Side-chain replacements in an antibody Fv directed at a VbhA domain protein

A helical surface crowded with glutamate and arginine poses a difficult chemical problem: its charged groups are well solvated, and a binder must compensate for the water it displaces. The site on the antitoxin VbhA domain-containing protein of Rathayibacter is such a surface, with a few nonpolar side chains among the charges. None of these binders has been made or assayed, and all structures and outcomes are computed.

Target sequence: MSFNSRRWQVRTIVARVQATAAVGTAGLDTAARADRKLEILRIADGVDAGRVSNDEAVAAFERLAEELRPHSEGSLGSAGC

Starting Fv: VH: QVQLVQSGAEVKKPGSSVKVSCKASGGDFYLAAVSWVRQAPGQGLEWMGWILPFSGRTNYAQKFQGRVIITADESSNTAYMELNSLKSEDTAVYYCAKDVYPRHSGSSSSGLIILGIWGQGTMVTVSS VL: DIVLTQTPLSLPVSLGDQASISCRSSQSLLHSNGNTYLHWYLQKPGQSPKLLIYKVSNRFSGVPDRFSGSGSGTDFTLKISRVEAEDLGVYFCSQIDRTGRTTFGAGTKLELK

The predicted pose of the binder on its target:
Amino acid sequence: MSFNSRRWQVRTIVARVQATAAVGTAGLDTAARADRKLEILRIADGVDAGRVSNDEAVAAFERLAEELRPHSEGSLGSAGC
Amino acid sequence: QVQLVQSGAEVKKPGSSVKVSCKASGGDFYLAAVSWVRQAPGQGLEWMGWILPFSGRTNYAQKFQGRVIITADESSNTAYMELNSLKSEDTAVYYCAKDVYPRHSGSSSSGLIILGIWGQGTMVTVSS
Amino acid sequence: DIVLTQTPLSLPVSLGDQASISCRSSQSLLHSNGNTYLHWYLQKPGQSPKLLIYKVSNRFSGVPDRFSGSGSGTDFTLKISRVEAEDLGVYFCSQIDRTGRTTFGAGTKLELK
Repeated sequence: MSFNSRRWQVRTIVARVQATAAVGTAGLDTAARADRKLEILRIADGVDAGRVSNDEAVAAFERLAEELRPHSEGSLGSAGC
Repeated sequence: QVQLVQSGAEVKKPGSSVKVSCKASGGDFYLAAVSWVRQAPGQGLEWMGWILPFSGRTNYAQKFQGRVIITADESSNTAYMELNSLKSEDTAVYYCAKDVYPRHSGSSSSGLIILGIWGQGTMVTVSS
Repeated sequence: DIVLTQTPLSLPVSLGDQASISCRSSQSLLHSNGNTYLHWYLQKPGQSPKLLIYKVSNRFSGVPDRFSGSGSGTDFTLKISRVEAEDLGVYFCSQIDRTGRTTFGAGTKLELK
């Protein structure tokens, strides 16, 4: 861990990685993708500064990732013609 | 302990707009979502939308898309909800509520939106 | 949108009774990450709503252990083992969908017989 390891739990690092991956693979335009990357950086700054707990950071990262998860249920819908 | 204090009751005419404020005291919003929920007299709860004050990103209920504007001023720890083109059906108590991050349970991760802290409510009456 | 149907709409009780409130969703609330974001709130007369149970079964801080939540998929239940006067009011279930949008059930009024 390159940061102060007292501030970053493993689960928080994992949640950040998952949110970062979700932003990278989502069908977002350039401006929306940049905004989501900025959210990730602001959450991380809060952890580094000791302003947010690991629970708060994990929740914020997981919220961002879940919002970007593809809606695959009912994927047998019409392929459009 | 964070508390949410909302602006006072308002009486409005149809066609006008209202802007309700929600100030955090004893803490800040920081990463938490702030939601707006209304309740017409004798009725249930109706979610209007939320904002992430740290980024300004919003999410609106489809019913209110185009009429509601939710904003936040991070420096003053205040969120705002503006509802335009008011009708008598908009008469309600308007609540703000802040997301919380409970950490004690057998569950693995935190929830998405858990409205653990609520303001006192603001009565908005729309009448001719 | 996901519809939450609460039953009963009114539940008359005597103090000390057990009470059971149902919340049924129009779609499964199980997310692919294994979580179910089904929460319960109590609104006492003249007060703001208060969180009781989050993520189906987790009691929020300060909530007595006589409250319990259970369920999965589309069927959820809030139980009160011994109703006290302070438990009277309207109970709402809520869910958060994958886009972060919330819906509430219509409420169940717990009231004295």

Numbering is sequential along each chain. Binder residues are marked heavy or light, and unmarked residues belong to the target. Each mutant is built on and compared with the baseline, the best design so far.

The first mutant has isoleucine in place of light Thr99, a CDR-L3 residue with no steady target contact. The predicted interaction keeps the strength of the baseline, which is retained. The isoleucine only grazes Glu67, probably too lightly to matter, although light Arg98 gains packing on Glu66 and hydrogen bonds to the backbone of Glu66 and Glu67.

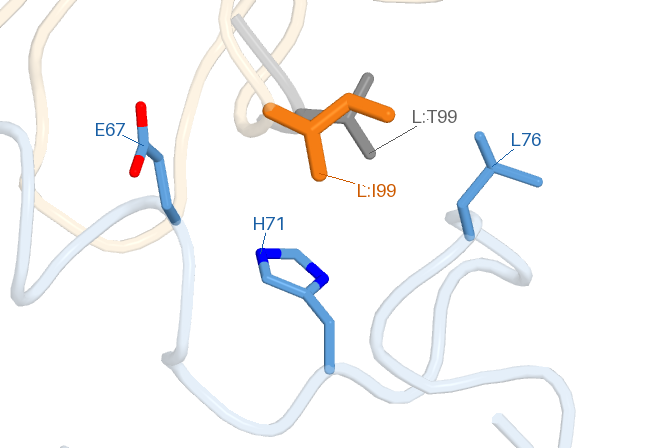
Isoleucine in place of light Thr99 with Glu67, His71 and Leu76, showing the old side chain in gray, the new in orange and the target residues in blue. These views use one predicted model apiece and draw its polar contacts as dashes; some don't hold up in repeat predictions, and the text doesn't count them.

In CDR-H3, phenylalanine in place of heavy Tyr101 is paired with asparagine in place of heavy Ser109. The tyrosine packs on Glu56 and Ala59, and the serine hydrogen-bonds to Glu62. Predicted binding is about the same, and neither replacement is kept. The phenylalanine preserves the packing, while the asparagine rests on Glu62 with a backbone hydrogen bond, suggesting that the tyrosine hydroxyl is dispensable.

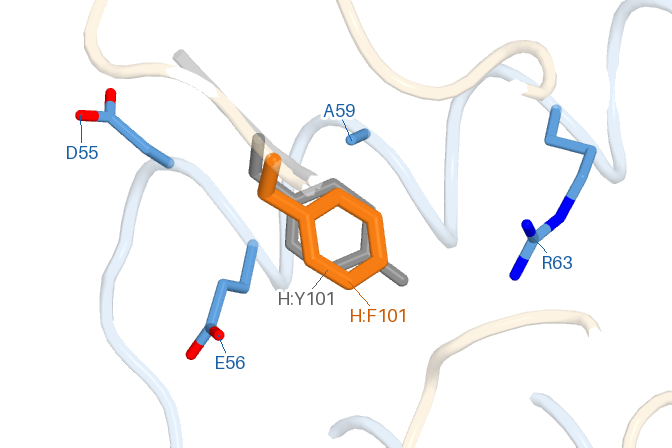
Phenylalanine in place of heavy Tyr101, with Asp55, Glu56, Ala59 and Arg63.

Heavy Leu31, in CDR-H1, packs on Ile43, Val52 and Ala60 and has a backbone hydrogen bond to Arg63. With phenylalanine in its place, the Fv is predicted to bind about equally well, so leucine stays. The ring keeps Ile43 and Val52 and reaches Gly46 and Arg51, but gives up Ala60 and Arg63. Heavy Tyr30 loses Gly46 and Val52, so the larger side chain seems mainly to redistribute the packing.

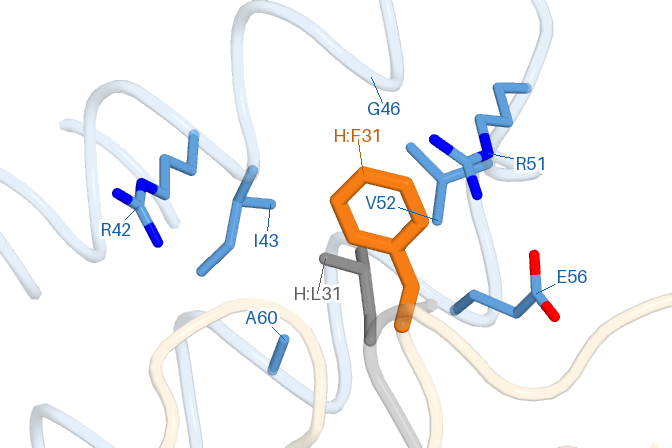
Phenylalanine in place of heavy Leu31, with Ile43, Gly46, Arg51, Val52 and nearby residues.

Heavy Gly111, in CDR-H3, lies at the fringe of Ala59. If tryptophan is introduced in its place, binding is expected to stay about level, and the baseline stands. The indole lies against Arg63, Glu66 and Glu67, but heavy Leu31 loses Ala60 and Arg63, and heavy Ser55 loses its hydrogen bond to Glu39. These losses may offset the added surface.

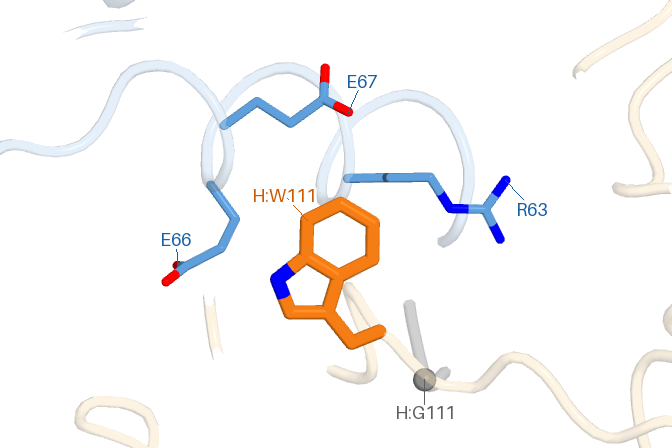
Tryptophan in place of heavy Gly111, with Arg63, Glu66 and Glu67.

Tyrosine in place of heavy Ser109 removes the serine that hydrogen-bonds to Glu62. The modelled interaction roughly matches the baseline in strength, and the replacement is set aside. The ring packs on Ala59 instead, and heavy Ser55 again loses its bond to Glu39. Position 109 appears not to need a bond to Glu62.

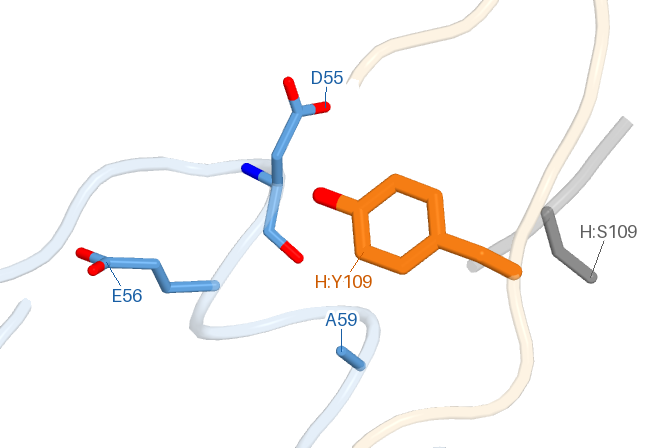
Tyrosine in place of heavy Ser109, with Asp55, Glu56 and Ala59, the old binder being laid onto the new pose.

Another mutant combines leucine in place of heavy Asp28, which forms a salt bridge from CDR-H1 to Arg51, with alanine in place of heavy Ser109, the partner of Glu62. Computed binding is essentially unchanged, and the baseline remains. Neither new residue holds a steady contact, and heavy Tyr30 and heavy Leu112 lose packing on Arg51 and Arg63, respectively. The original polar contacts may earn little more than their desolvation costs.

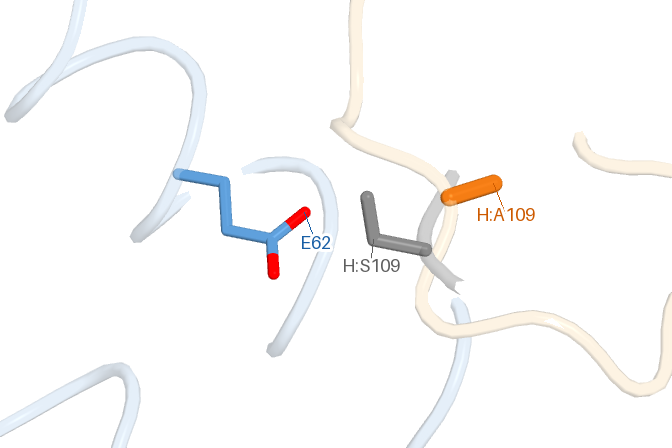
Alanine in place of heavy Ser109, with Glu62.

Asparagine in place of heavy Tyr101 removes the ring that covers Glu56 and Ala59. This mutant is predicted to bind about as well as the baseline and is not adopted. The asparagine merely brushes Asp55, Glu56 and Ala59. Since both phenylalanine and asparagine are tolerated, packing from this position probably contributes little.

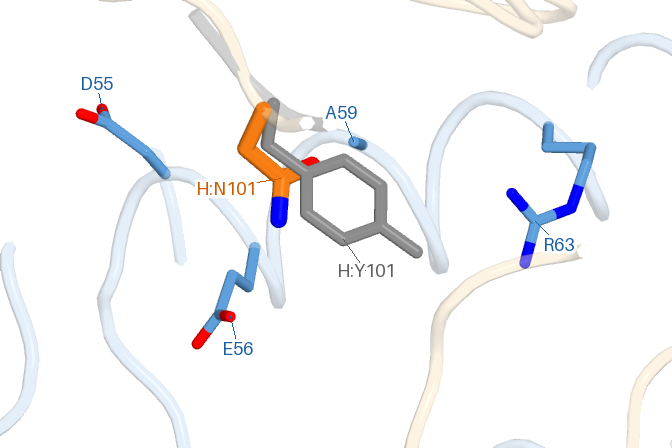
Asparagine in place of heavy Tyr101, with Asp55, Glu56, Ala59 and Arg63.

Heavy Arg57, in CDR-H2, forms salt bridges with Glu39 and Glu67 while lying against the like-charged Arg36. If leucine is put in its place, binding is predicted to weaken greatly, so arginine stays. The mutant cannot be placed reliably on the target, leaving its contacts unknown. A short, neutral side chain cannot pair with the glutamates, and that pairing plausibly anchors the Fv.

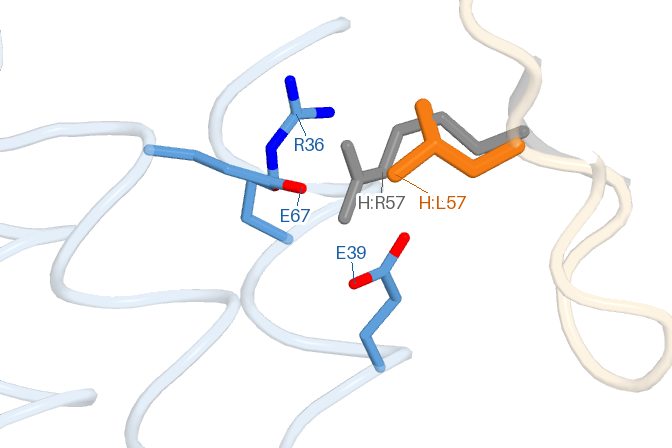
Leucine in place of heavy Arg57, laid onto the earlier design's pose, with Arg36, Glu39 and Glu67.

Tyrosine in place of light Asn33 comes together with threonine in place of light Asp97. The asparagine, in CDR-L1, only skims Glu66, and the aspartate, in CDR-L3, has no steady contact. The predicted interaction gains strength, and this mutant becomes the baseline. The tyrosine packs on and hydrogen-bonds to Arg69, light Ser32 also packs there, and the threonine stays clear of the target. A ring suits the flat guanidinium group, and removing a carboxylate may help opposite an acidic helix, but the two effects cannot be separated.

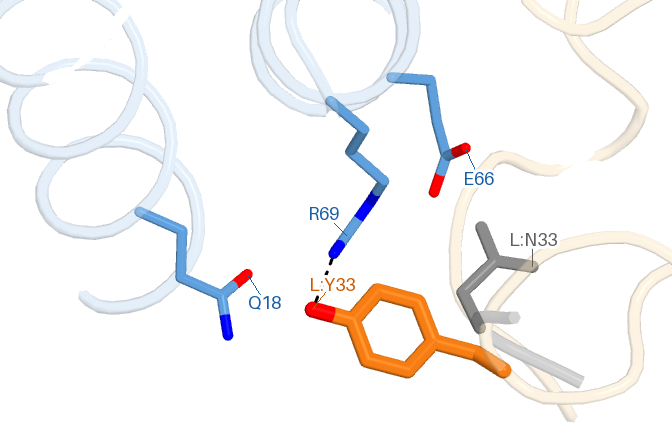
Tyrosine in place of light Asn33, with Gln18, Glu66 and Arg69.

In this baseline, heavy Tyr30 packs on Arg51 and Val52 and hydrogen-bonds to the Arg42 backbone, while heavy Ser109 has a backbone hydrogen bond to Glu62. With phenylalanine in place of the tyrosine and proline in place of the serine, predicted binding is much the same, and neither is kept. Both hydrogen bonds disappear, but the ring keeps its packing and the proline rests on Glu62. A new salt bridge from heavy Glu74, in the framework, to Arg51 may compensate.

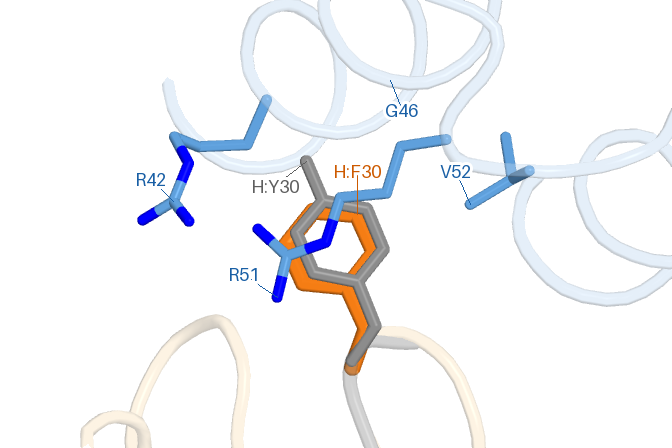
Phenylalanine in place of heavy Tyr30, with Arg42, Gly46, Arg51 and Val52.

Leucine in place of heavy Phe54 is combined with phenylalanine in place of heavy Leu112. The original phenylalanine, in CDR-H2, packs on Glu39, Arg42 and Ile43 and has a backbone hydrogen bond to Arg42; the original leucine, in CDR-H3, packs on Arg63. The mutant is predicted to bind worse and is discarded. Position 54 retains only Arg42, position 112 moves to Glu66, and heavy Glu74 loses a salt bridge to Arg42. Reduced coverage of the helix is a plausible cause, though either replacement could be responsible.

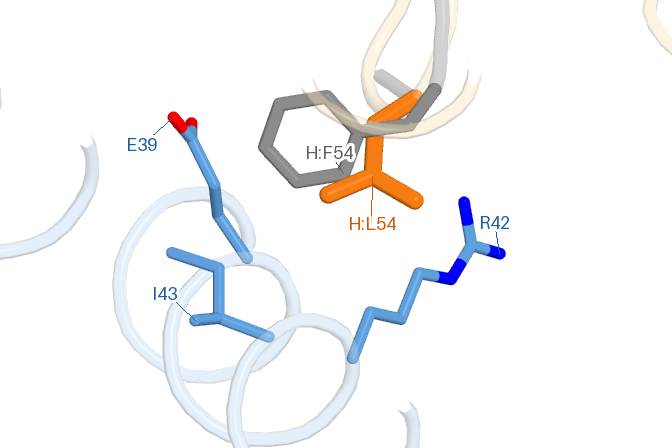
Leucine in place of heavy Phe54, with Glu39, Arg42 and Ile43.

Heavy Ala32, in CDR-H1, makes no steady contact. If proline is introduced in its place, binding is expected to improve, and this mutant becomes the baseline. The proline also stays off the target, while heavy Arg57 gains packing on Glu39 and heavy Asp28 approaches the like-charged Glu56. These contacts do not clearly explain the gain. Proline restricts the backbone and may hold the loop in a favorable shape.

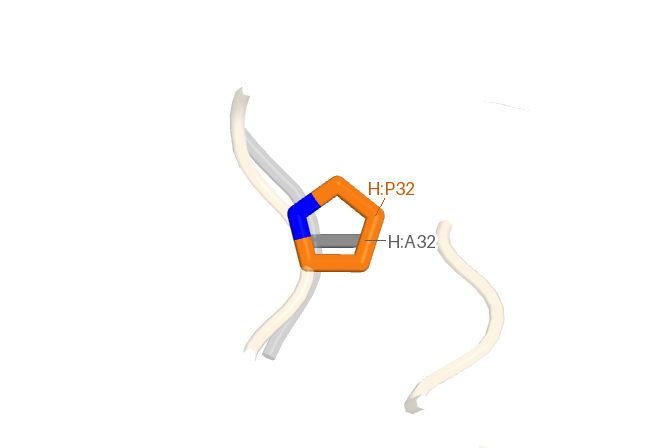
Proline in place of heavy Ala32, with no target residue close enough to be drawn.

Isoleucine in place of light Thr99 recurs on this baseline, where the threonine just reaches Glu67. The modelled interaction loses strength, so threonine is retained. The isoleucine touches Glu67 just as lightly, but heavy Tyr30 loses its hydrogen bond to Arg42 and heavy Arg57 its packing on Glu39. The same replacement was neutral earlier, so its effect seems indirect and dependent on the surrounding design.

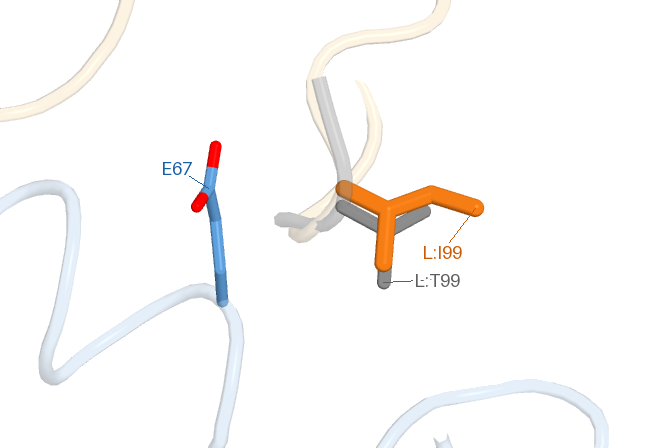
Isoleucine in place of light Thr99, with Glu67.

Isoleucine in place of heavy Phe54 removes the ring from Glu39, Arg42 and Ile43. Predicted binding is far weaker, and the baseline stands. The isoleucine keeps Arg42, including the backbone hydrogen bond, and Ile43, but not Glu39. Heavy Arg57 also loses packing on Glu39, and heavy Tyr30 loses Val52, despite new hydrogen bonds elsewhere to Arg63 and His71. Both aliphatic replacements at position 54 leave Glu39, suggesting that a broad ring is needed to span this patch.

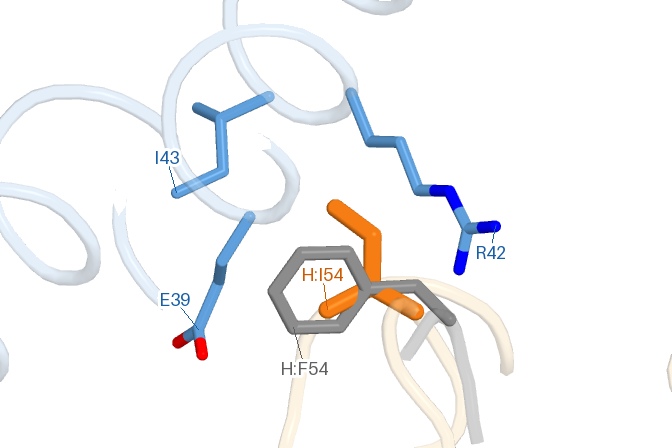
Isoleucine in place of heavy Phe54, with Glu39, Arg42 and Ile43.

Light Arg98, in CDR-L3, packs on Glu66 and His71. With lysine in its place, the Fv is predicted to bind worse, and arginine is kept. The lysine holds Glu66 but not His71, the pose shifts, and heavy Tyr30 loses its hydrogen bond to Arg42. Because the charge is conserved, the reach and flat shape of arginine probably matter.

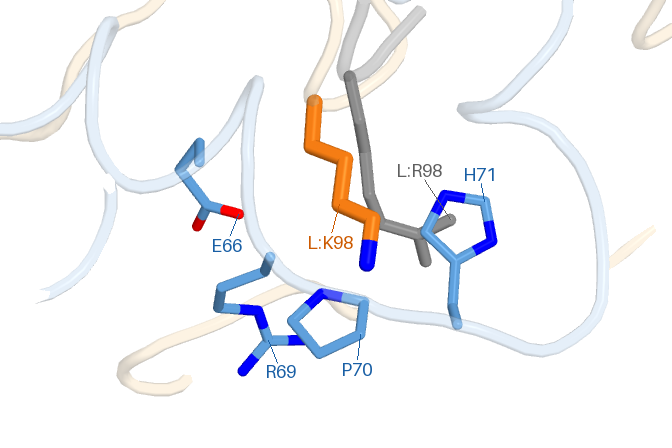
Lysine in place of light Arg98, with Glu66, Arg69, Pro70 and His71.

Heavy Asp28 now sits near the like-charged Glu56, and heavy Leu112 packs on Arg63. If asparagine is introduced in place of the aspartate and serine in place of the leucine, binding is expected to weaken, and neither is adopted. The asparagine packs on and hydrogen-bonds to Glu56, but the serine scarcely reaches Arg63. The pose shifts, with heavy Tyr30 leaving Val52 and light Ser32 no longer packing on Arg69. Lost packing may outweigh the relief of repulsion, although neither replacement is isolated.

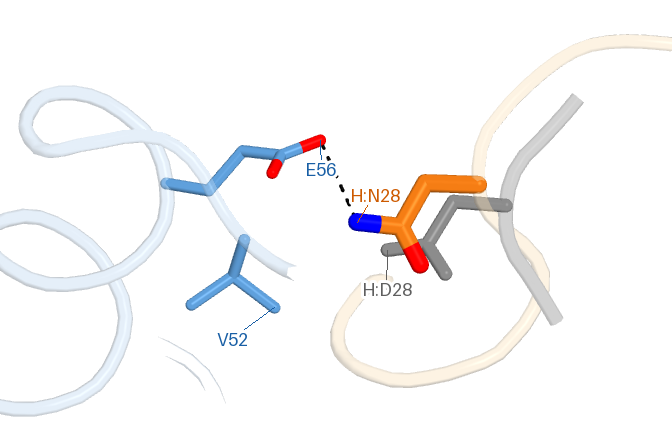
Asparagine in place of heavy Asp28, with Val52 and Glu56.

The best design carries tyrosine in place of light Asn33, threonine in place of light Asp97 and proline in place of heavy Ala32. It is predicted to bind far better than the starting Fv, with moderate confidence in the modelled interface. Here light Tyr33 packs on Glu62 and Ala65, so its earlier contact with Arg69 is not a fixed feature.

Final Fv: VH: QVQLVQSGAEVKKPGSSVKVSCKASGGDFYLPAVSWVRQAPGQGLEWMGWILPFSGRTNYAQKFQGRVIITADESSNTAYMELNSLKSEDTAVYYCAKDVYPRHSGSSSSGLIILGIWGQGTMVTVSS VL: DIVLTQTPLSLPVSLGDQASISCRSSQSLLHSYGNTYLHWYLQKPGQSPKLLIYKVSNRFSGVPDRFSGSGSGTDFTLKISRVEAEDLGVYFCSQITRTGRTTFGAGTKLELK

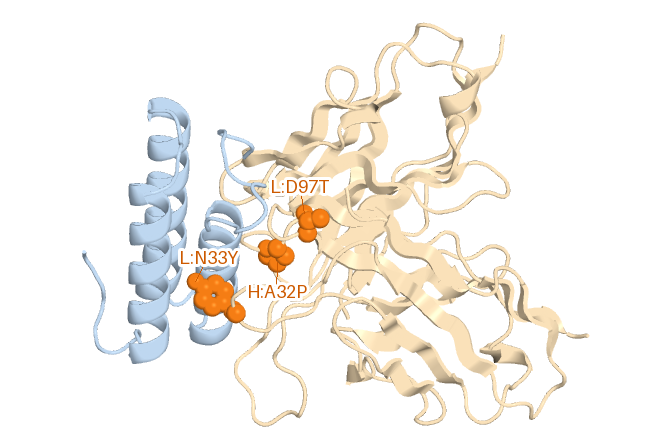
The final complex, with the target pale blue, the binder pale orange and the side chains that differ from the start as orange spheres.

For this target, the predictions favor an arginine at heavy 57 to pair with Glu39 and Glu67, an aromatic ring at heavy 54 across Glu39, Arg42 and Ile43, and an arginine at light 98 reaching Glu66 and His71. They also favor proline at heavy 32, and tyrosine at light 33 together with threonine at light 97. Nonpolar side chains at heavy 30 and 31 cover the area around Val52. Leucine is the safer choice at heavy 112, although it was changed only in combination. Heavy 101 and 109 tolerate varied side chains, and extra bulk at heavy 31 or 111 brings no predicted gain. The replacements to avoid are leucine at heavy 57, branched aliphatic residues at heavy 54, lysine at light 98 and, in the improved design, isoleucine at light 99.